Fitting a nanobody to a Blautia HPr protein

The target, an HPr family phosphocarrier protein from Blautia, posed a problem of mixed chemistry. Its site combined helices and loops, with greasy side chains lying beside charged and polar groups. A binder had to cover the former without stranding the latter away from water.

Target sequence: MILEVMLNSEKDAVDFVSKITTFPEHVDLSYGHYSVDAKSILGVLGIGVGKKVRLSVYSDDTKTLEESIRGYIAS

Starting nanobody: QVQLQESGGGLVQAGGSLRLSCVASGRSISTNTMVWFRQAPGKERKFVAAIEGGGTMYAESVKGRFTISRDNAKNTVHLQMNSLKPEDTAVYYCHSLDKRRGAQYWGKGTQVTVSS

The two are predicted to dock like this:
């Protein structure tokens, strides 16, 4: 599952990571050719904020995760 | 539950130094991600520095001047602030992320004022 997300501030990045870390799935955040563990605040801040980034969720069932981060999902 | 208490703020002249402390109580923060944020009057809260495991990261505006560190024996995180500038004036907040529990905690903040 690939989603587009947007984190508008570093505070949003911290909140996003706090939600993602509650799920057992492997989750990556990527921008261009760079990919980081979405459960690492250092990784997520390294990607940066204020731009659309890709979230890769390695699971067949992502509904609960999507609901938890819905405020960050870009359409 | 984790309670965070910042200290070490105050008034300092430009070029001076301050050392902030964030003492946690209730639960160990040794495995938590610890972050310093700051908020200038009328502005949004902005990232300053983070420590996660053995790694650190700094906002570009503070690199080379500020150092984040952790003392697990005292359940404390520090922010050493050197070569302070008036634009560093803000309330500094400590934040703790417990990744295993998905819980986050904020301190009440400590005021830092840098006069020219």
């Amino acid at each position: 599952m690939i989603l587009e997300v947007m984190l508008n501030s570093e505070k949003d990045a911290v909140d996003f990571v706090s939600k993602i870390t509650t799920f057992p799935e492997h989750v990556d955040l990527s921008y261009g050719h760079y990919s980081v563990d979405a459960k690492s605040i250092l990784g997520v801040l390294g990607i940066g904020v204020g731009k659309k980034v890709r979230l890769s969720v390695y699971s067949d069932d992502t509904k609960t995760l999507e609901e938890s981060i819905r405020g960050y999902i870009a359409s | 539950q984790v309670q965070l208490q910042e200290s070490g703020g105050g008034l300092v002249q430009a070029g001076g130094s301050l050392r902030l402390s964030c003492v946690a109580s209730g639960r160990s923060i040794s495995t938590n991600t610890m972050v310093w944020f700051r908020q200038a009057p009328g502005k949004e809260r902005k990232f300053v520095a983070a420590i996660e495991g053995g790694g650190t990261m700094y906002a570009e505006s503070v690199k080379g001047r500020f150092t984040i560190s952790r003392d697990n024996a005292k359940n404390t995180v520090h922010l050493q602030m050197n070569s302070l500038k008036p634009e560093d004036t803000a309330v500094y907040y400590c934040h703790s992320l417990d990744k295993r529990r998905g819980a986050q905690y904020w301190g009440k903040g400590t005021q830092v004022t840098v006069s020219s």

Every structure and binding verdict here came from a computed prediction, not a measurement. Residues are numbered sequentially along each chain, not by an antibody scheme.

In the starting model, the nanobody's framework residues Phe37, Phe47 and Trp106 lay against the target's Glu10, Lys11, Val14 and Leu45. The binding loops CDR1 and CDR2 met the target around Ile41 and Leu42, while CDR3 followed the helix from Val14 to Thr21. This design was the first running best, and a script chose the mutations.

1. The mutant with leucine in place of Lys99 was predicted to bind far less strongly. This CDR3 lysine had rested on the target's Thr21, hydrogen-bonding to it through its own backbone, and had also bonded to the backbone of the target's Lys39. With leucine, no reliable pose emerged. Losing the lysine's polar reach may have mattered in this particular arrangement of the loop. The starting design stayed.

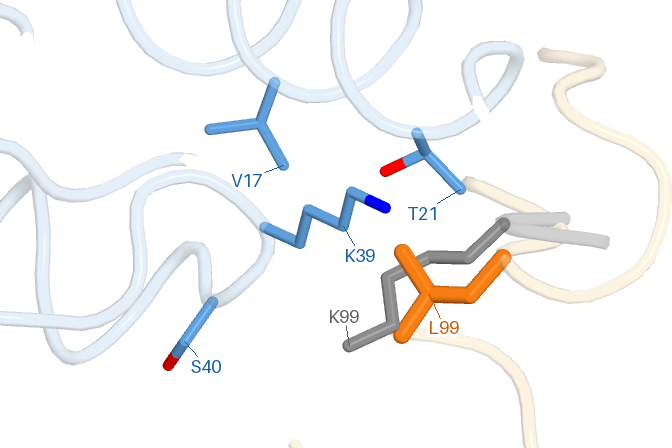
Leucine in place of Lys99 near the target's Thr21 and Lys39, with the old side chain gray, the new one orange and target residues blue. The close-ups each come from a single predicted structure, whose polar contacts are dashed; the description keeps to bonds found in a majority of the models.

2. Putting leucine in place of Glu52 sharply lowered predicted affinity. The CDR2 glutamate had hydrogen-bonded to the target's Ser40 and the backbone of Ile41 while lying against Leu42. The mutant could not be placed with confidence and was dropped. Leucine's side chain cannot accept hydrogen bonds, so it plausibly left those target groups without a partner.

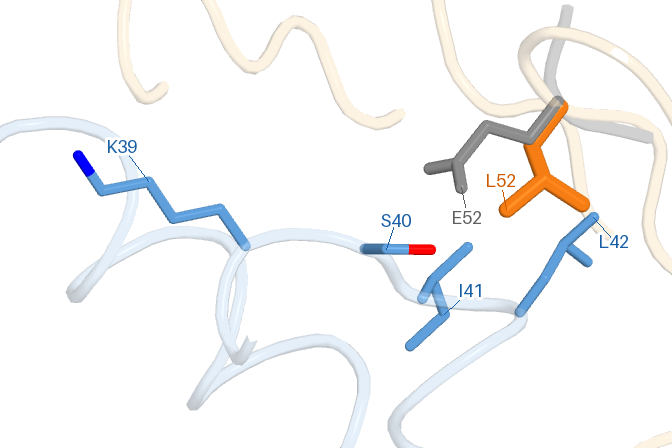
Leucine in place of Glu52, laid onto the earlier pose beside the target's Ser40, Ile41 and Leu42.

3. Tyrosine in place of Arg101, set against the running best, gave the mutant a large advantage in predicted binding. Both side chains at this CDR3 position only grazed the target's Thr22, so the contacts did not explain the gain. The mutant became the running best.

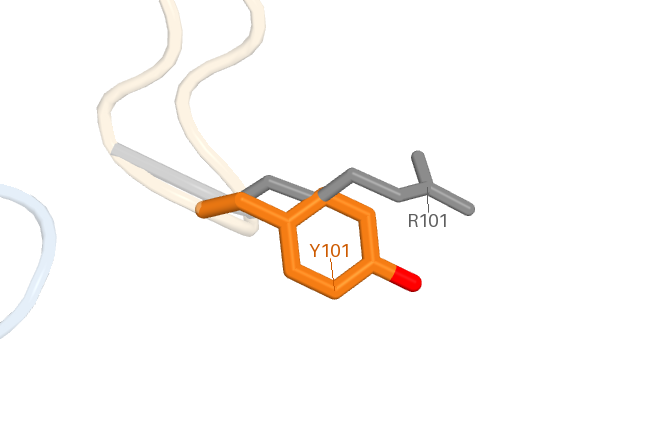
Tyrosine in place of Arg101, with no target residue close enough to be drawn.

4. With leucine in place of Ala103, modelled affinity was essentially preserved. Neither residue made lasting contact with the target, so the added hydrocarbon in CDR3 apparently had nothing to cover. Alanine was kept.

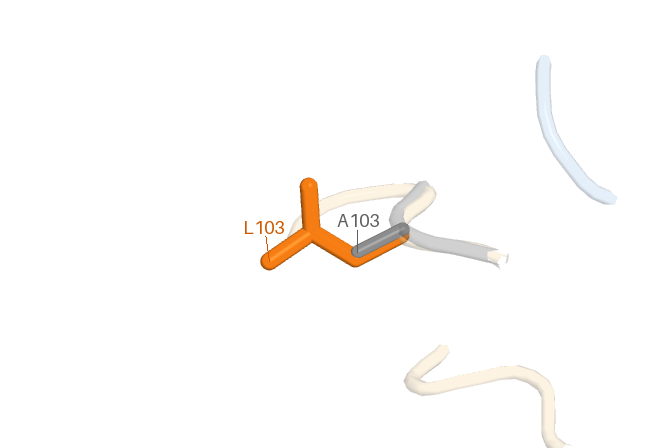
Leucine in place of Ala103, with no target residue near enough to show.

5. There was reason to expect that tyrosine in place of Glu52, together with serine in place of Thr56, made binding much weaker. The glutamate had engaged the target's Ser40, Ile41 and Leu42, whereas its CDR2 neighbor Thr56 only brushed Leu42. The mutant had no dependable pose and was set aside. Losing the glutamate's hydrogen bonds was the likelier cause, though this pair alone could not show it.

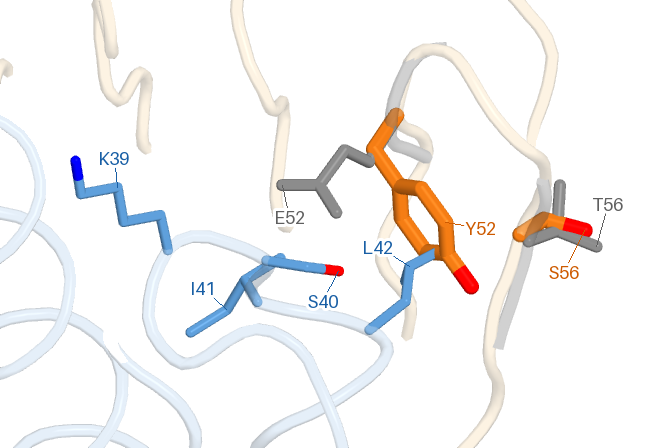
Tyrosine in place of Glu52 and serine in place of Thr56, laid onto the earlier pose by the target's Ser40, Ile41 and Leu42.

6. The mutant with proline in place of Leu97 and phenylalanine in place of Lys99 was expected to bind far more weakly. In CDR3, Leu97 had covered the target's Val17 and Ser18, and Lys99 had reached Thr21 and Lys39. No convincing pose remained. Proline restricts the backbone and phenylalanine lacks a polar tip, so either could have unsettled the loop. Neither mutation was kept.

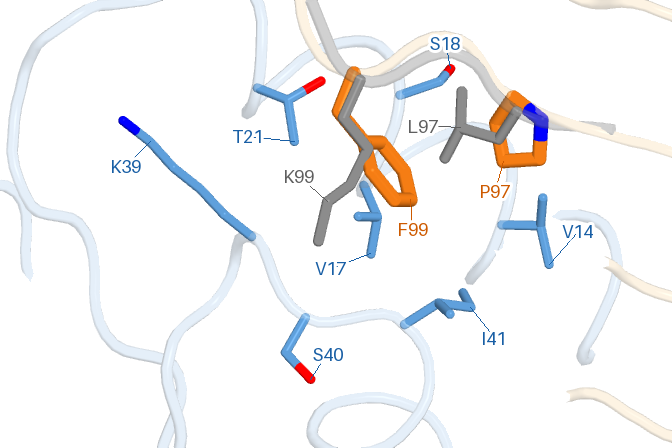
Proline in place of Leu97 and phenylalanine in place of Lys99, near the target's Val17, Ser18, Thr21 and Lys39.

7. Asparagine in place of Gln104 cut predicted affinity steeply. The CDR3 glutamine had hydrogen-bonded to the target's Asp15 and Ser18, and the mutant's placement was uncertain. Asparagine carries the same amide on a chain one carbon shorter, which suggested that reach mattered as well as polarity. Glutamine stayed.

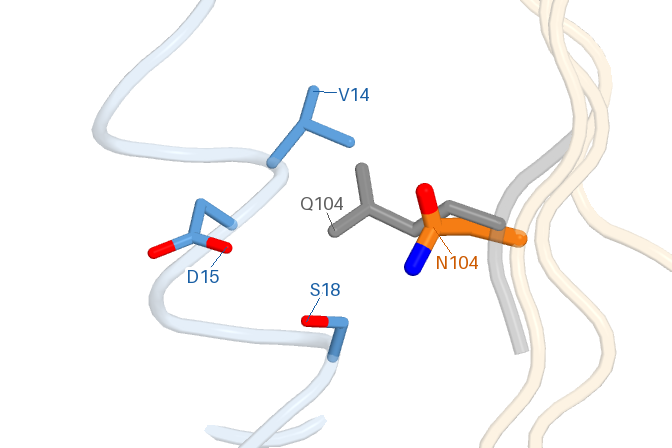
Asparagine in place of Gln104, laid onto the earlier pose next to the target's Asp15 and Ser18.

8. For serine in place of Thr33 versus the running best, the predicted advantage went to the mutant. This CDR1 position sat against the target's Ile41 before and after, and the binder's Leu97 now touched Ile41 too. Removing a methyl group may have let that hydrophobic side chain settle closer to CDR3. The mutant took over as the running best.

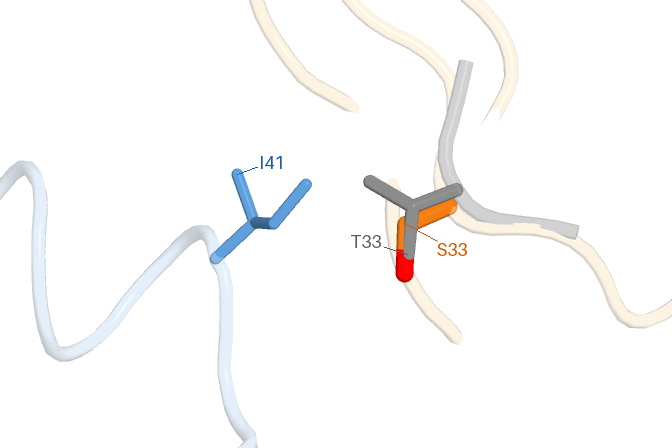
Serine in place of Thr33 beside the target's Ile41.

9. With valine in place of Ala50 and phenylalanine in place of Gly102, computed affinity climbed. Ala50 in CDR2 had skimmed the target's Leu42 and Leu45, whereas valine pressed against Ile41. Gly102 in CDR3 had hardly met the target, whereas phenylalanine lay across Thr22, Phe23 and Pro24. Elsewhere, the binder's Val35 and Phe47 gained the target's Val14, and His95 formed a hydrogen bond to Ser18. The binder's Ser33, Phe37 and Met57 lost touch with Ile41, Glu10 and Gly46, respectively. Fuller coverage of nonpolar surface may have outweighed those losses, but this mutant could not apportion the credit. Both mutations entered the running best.

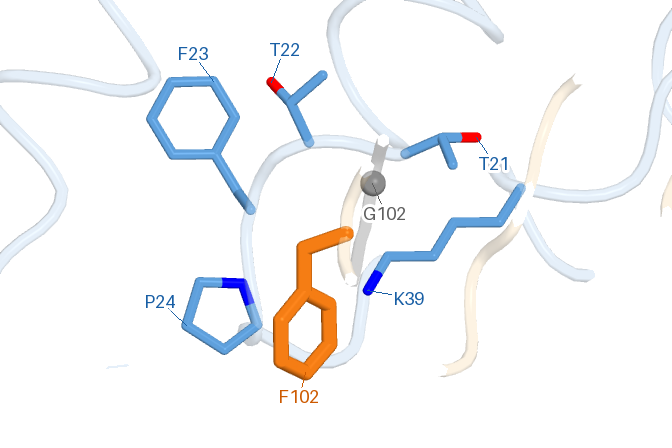
Phenylalanine in place of Gly102 near the target's Thr22, Phe23 and Pro24, with the old binder laid onto the new pose.

10. Glycine in place of Phe102 was expected to make binding much weaker. The packing across the target's Thr22, Phe23 and Pro24 shrank to a glancing touch on Thr21 and Thr22, and the binder's His95 lost its bond to Ser18. Because Val50 was still present, this reversal isolated position 102 and suggested that a side chain there helped seat CDR3. Phenylalanine was retained.

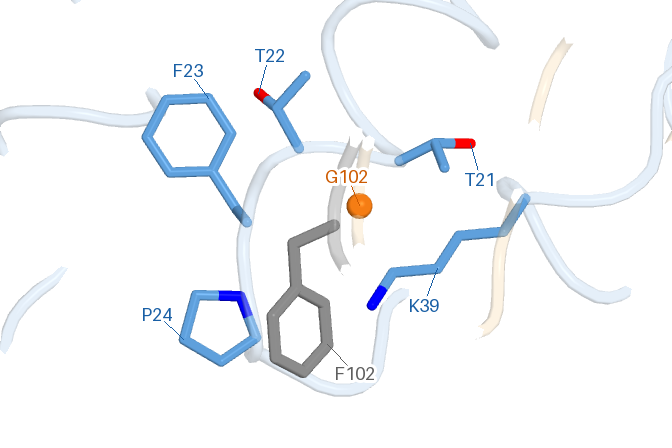
Glycine in place of Phe102, facing the target's Thr22, Phe23 and Pro24.

11. The mutant with arginine in place of Tyr101 and glycine in place of Phe102 was predicted to bind less strongly. Neither residue at 101 held a contact, while glycine again gave up the patch around the target's Phe23. The binder's Leu97 picked up Thr21, and Gln104 stopped packing against Ser18. The predicted drop was milder than with glycine alone, so tyrosine's earlier benefit seemed to depend on its surroundings. The running best stood.

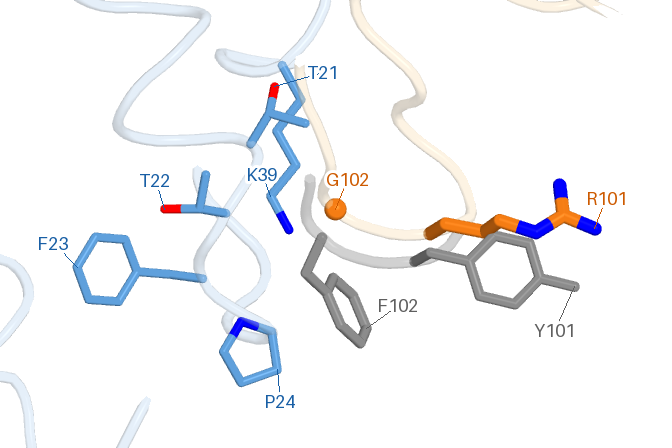
Arginine in place of Tyr101 and glycine in place of Phe102, near the target's Thr21, Thr22, Phe23 and Pro24.

12. Asparagine in place of Gly55 left predicted affinity about unchanged. The new CDR2 side chain leaned on the target's Leu42, which glycine had scarcely reached. A polar amide probably gained little from lying against a hydrocarbon, and glycine stayed.

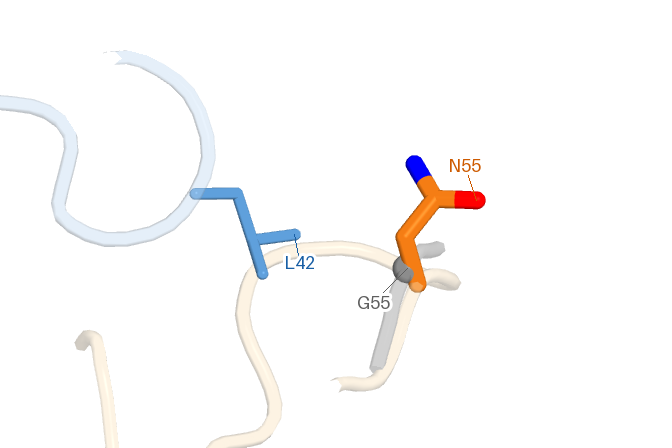
Asparagine in place of Gly55 beside the target's Leu42.

13. Isoleucine in place of Lys99 against the running best was roughly a tie in predicted binding. By now the lysine formed a salt bridge with the target's Asp37 and lay along Lys39. Isoleucine lost the bridge but kept the packing, suggesting that the charge pair added little. The contrast with leucine in the first mutant might have reflected the loop's changed contacts or the different side-chain shape. Lysine remained.

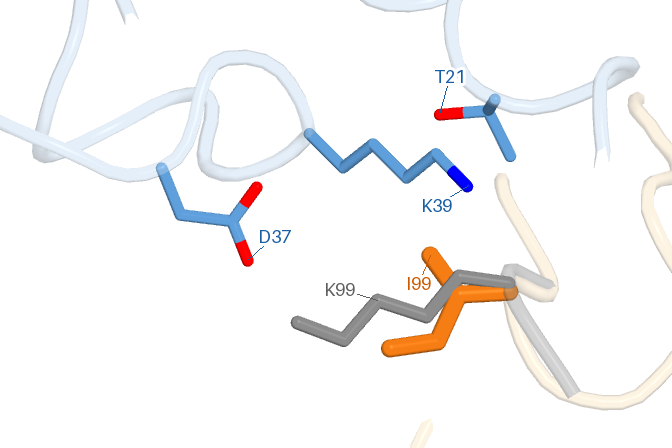
Isoleucine in place of Lys99 near the target's Thr21, Asp37 and Lys39.

14. With arginine in place of Lys99 and glutamate in place of Phe102, modelled affinity held about level. Arginine preserved the salt bridge to the target's Asp37 and the contact with Lys39. Glutamate covered Thr22, Phe23 and Pro24 as the ring had, perhaps using the hydrocarbon part of its side chain. In this pairing, at least, filling the space seemed more important than being aromatic. The running best was unchanged.

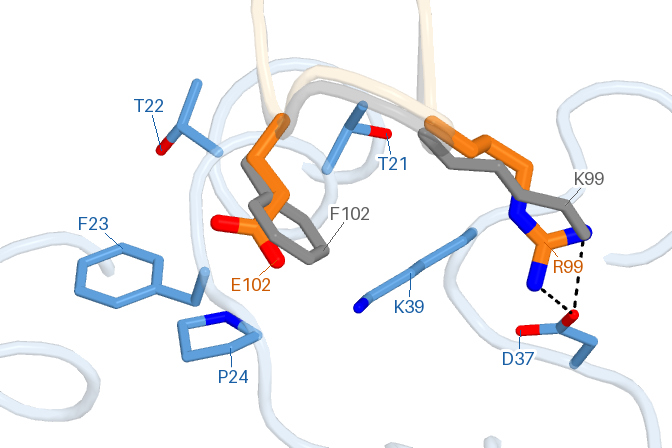
Arginine in place of Lys99 and glutamate in place of Phe102, near the target's Thr22, Phe23, Pro24, Asp37 and Lys39.

15. There was reason to expect that phenylalanine in place of both Glu52 and Gly55 made binding far weaker. Glu52 had been hydrogen-bonding to the target's Ser40 and the backbone of Ile41 and Leu42, while Gly55 had only a faint contact with Leu42. The mutant yielded no trustworthy pose and was discarded. A phenyl ring could not replace those bonds, although crowding at 55 might also have contributed.

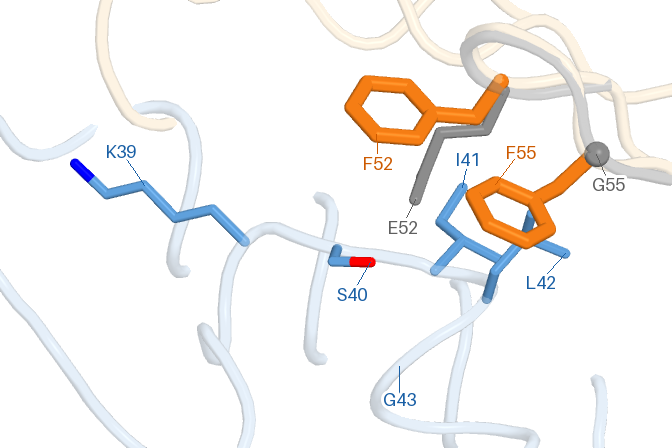
Phenylalanine in place of Glu52 and Gly55, laid onto the earlier pose by the target's Ser40, Ile41 and Leu42.

16. The mutant with tyrosine in place of Glu52 was predicted to bind far less strongly. The glutamate's hydrogen bonds to the target's Ser40, Ile41 and Leu42 gave way to an unresolved pose, this time with no second mutation involved. Backbone NH groups at the start of a helix often welcome a carboxylate, and a bulky ring with a lone hydroxyl was presumably a poor substitute. Glutamate stayed.

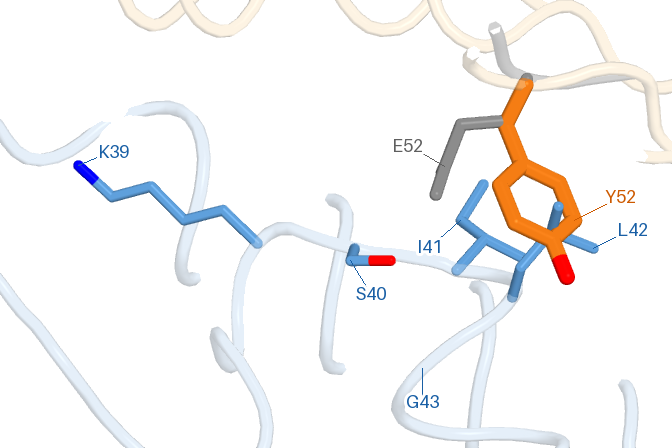
Tyrosine in place of Glu52, laid onto the earlier pose near the target's Ser40, Ile41 and Leu42.

The best design overall was the ninth mutant, carrying Ser33, Val50, Tyr101 and Phe102. It had a confidently modelled interface and was predicted to bind far better than the starting nanobody.

Final sequence: QVQLQESGGGLVQAGGSLRLSCVASGRSISTNSMVWFRQAPGKERKFVAVIEGGGTMYAESVKGRFTISRDNAKNTVHLQMNSLKPEDTAVYYCHSLDKRYFAQYWGKGTQVTVSS

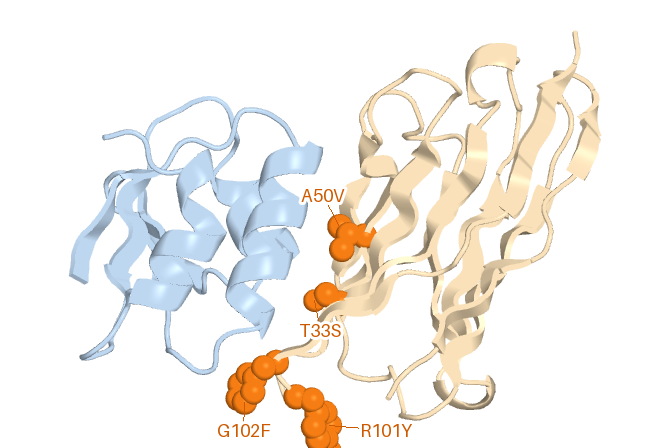
The whole final complex, with the target pale blue, the binder pale orange and the side chains that differ from the start as orange spheres.

For this target, the predictions favored polar anchors set among hydrophobic contacts. They favored glutamate at binder position 52, facing the target's Ser40 and the backbone of Ile41 and Leu42, and a full-length glutamine at 104, reaching Ser18. They also favored a substantial side chain at 102 over the target's Thr22, Phe23 and Pro24, with phenylalanine the best-supported choice. Around these, the binder's Val35, Phe37, Phe47, Val50, Met57 and Leu97 covered the target's Val14, Val17, Ile41, Leu42 and Leu45, though none was tested alone.

Serine was preferred to threonine at binder position 33, and tyrosine at 101 helped early for no visible reason. Position 99 grew tolerant in the later design, while added bulk from asparagine at 55 or leucine at 103 bought nothing. The predictions argued against leucine or aromatic rings at 52, a shortened amide at 104, glycine at 102, and proline at 97 paired with phenylalanine at 99.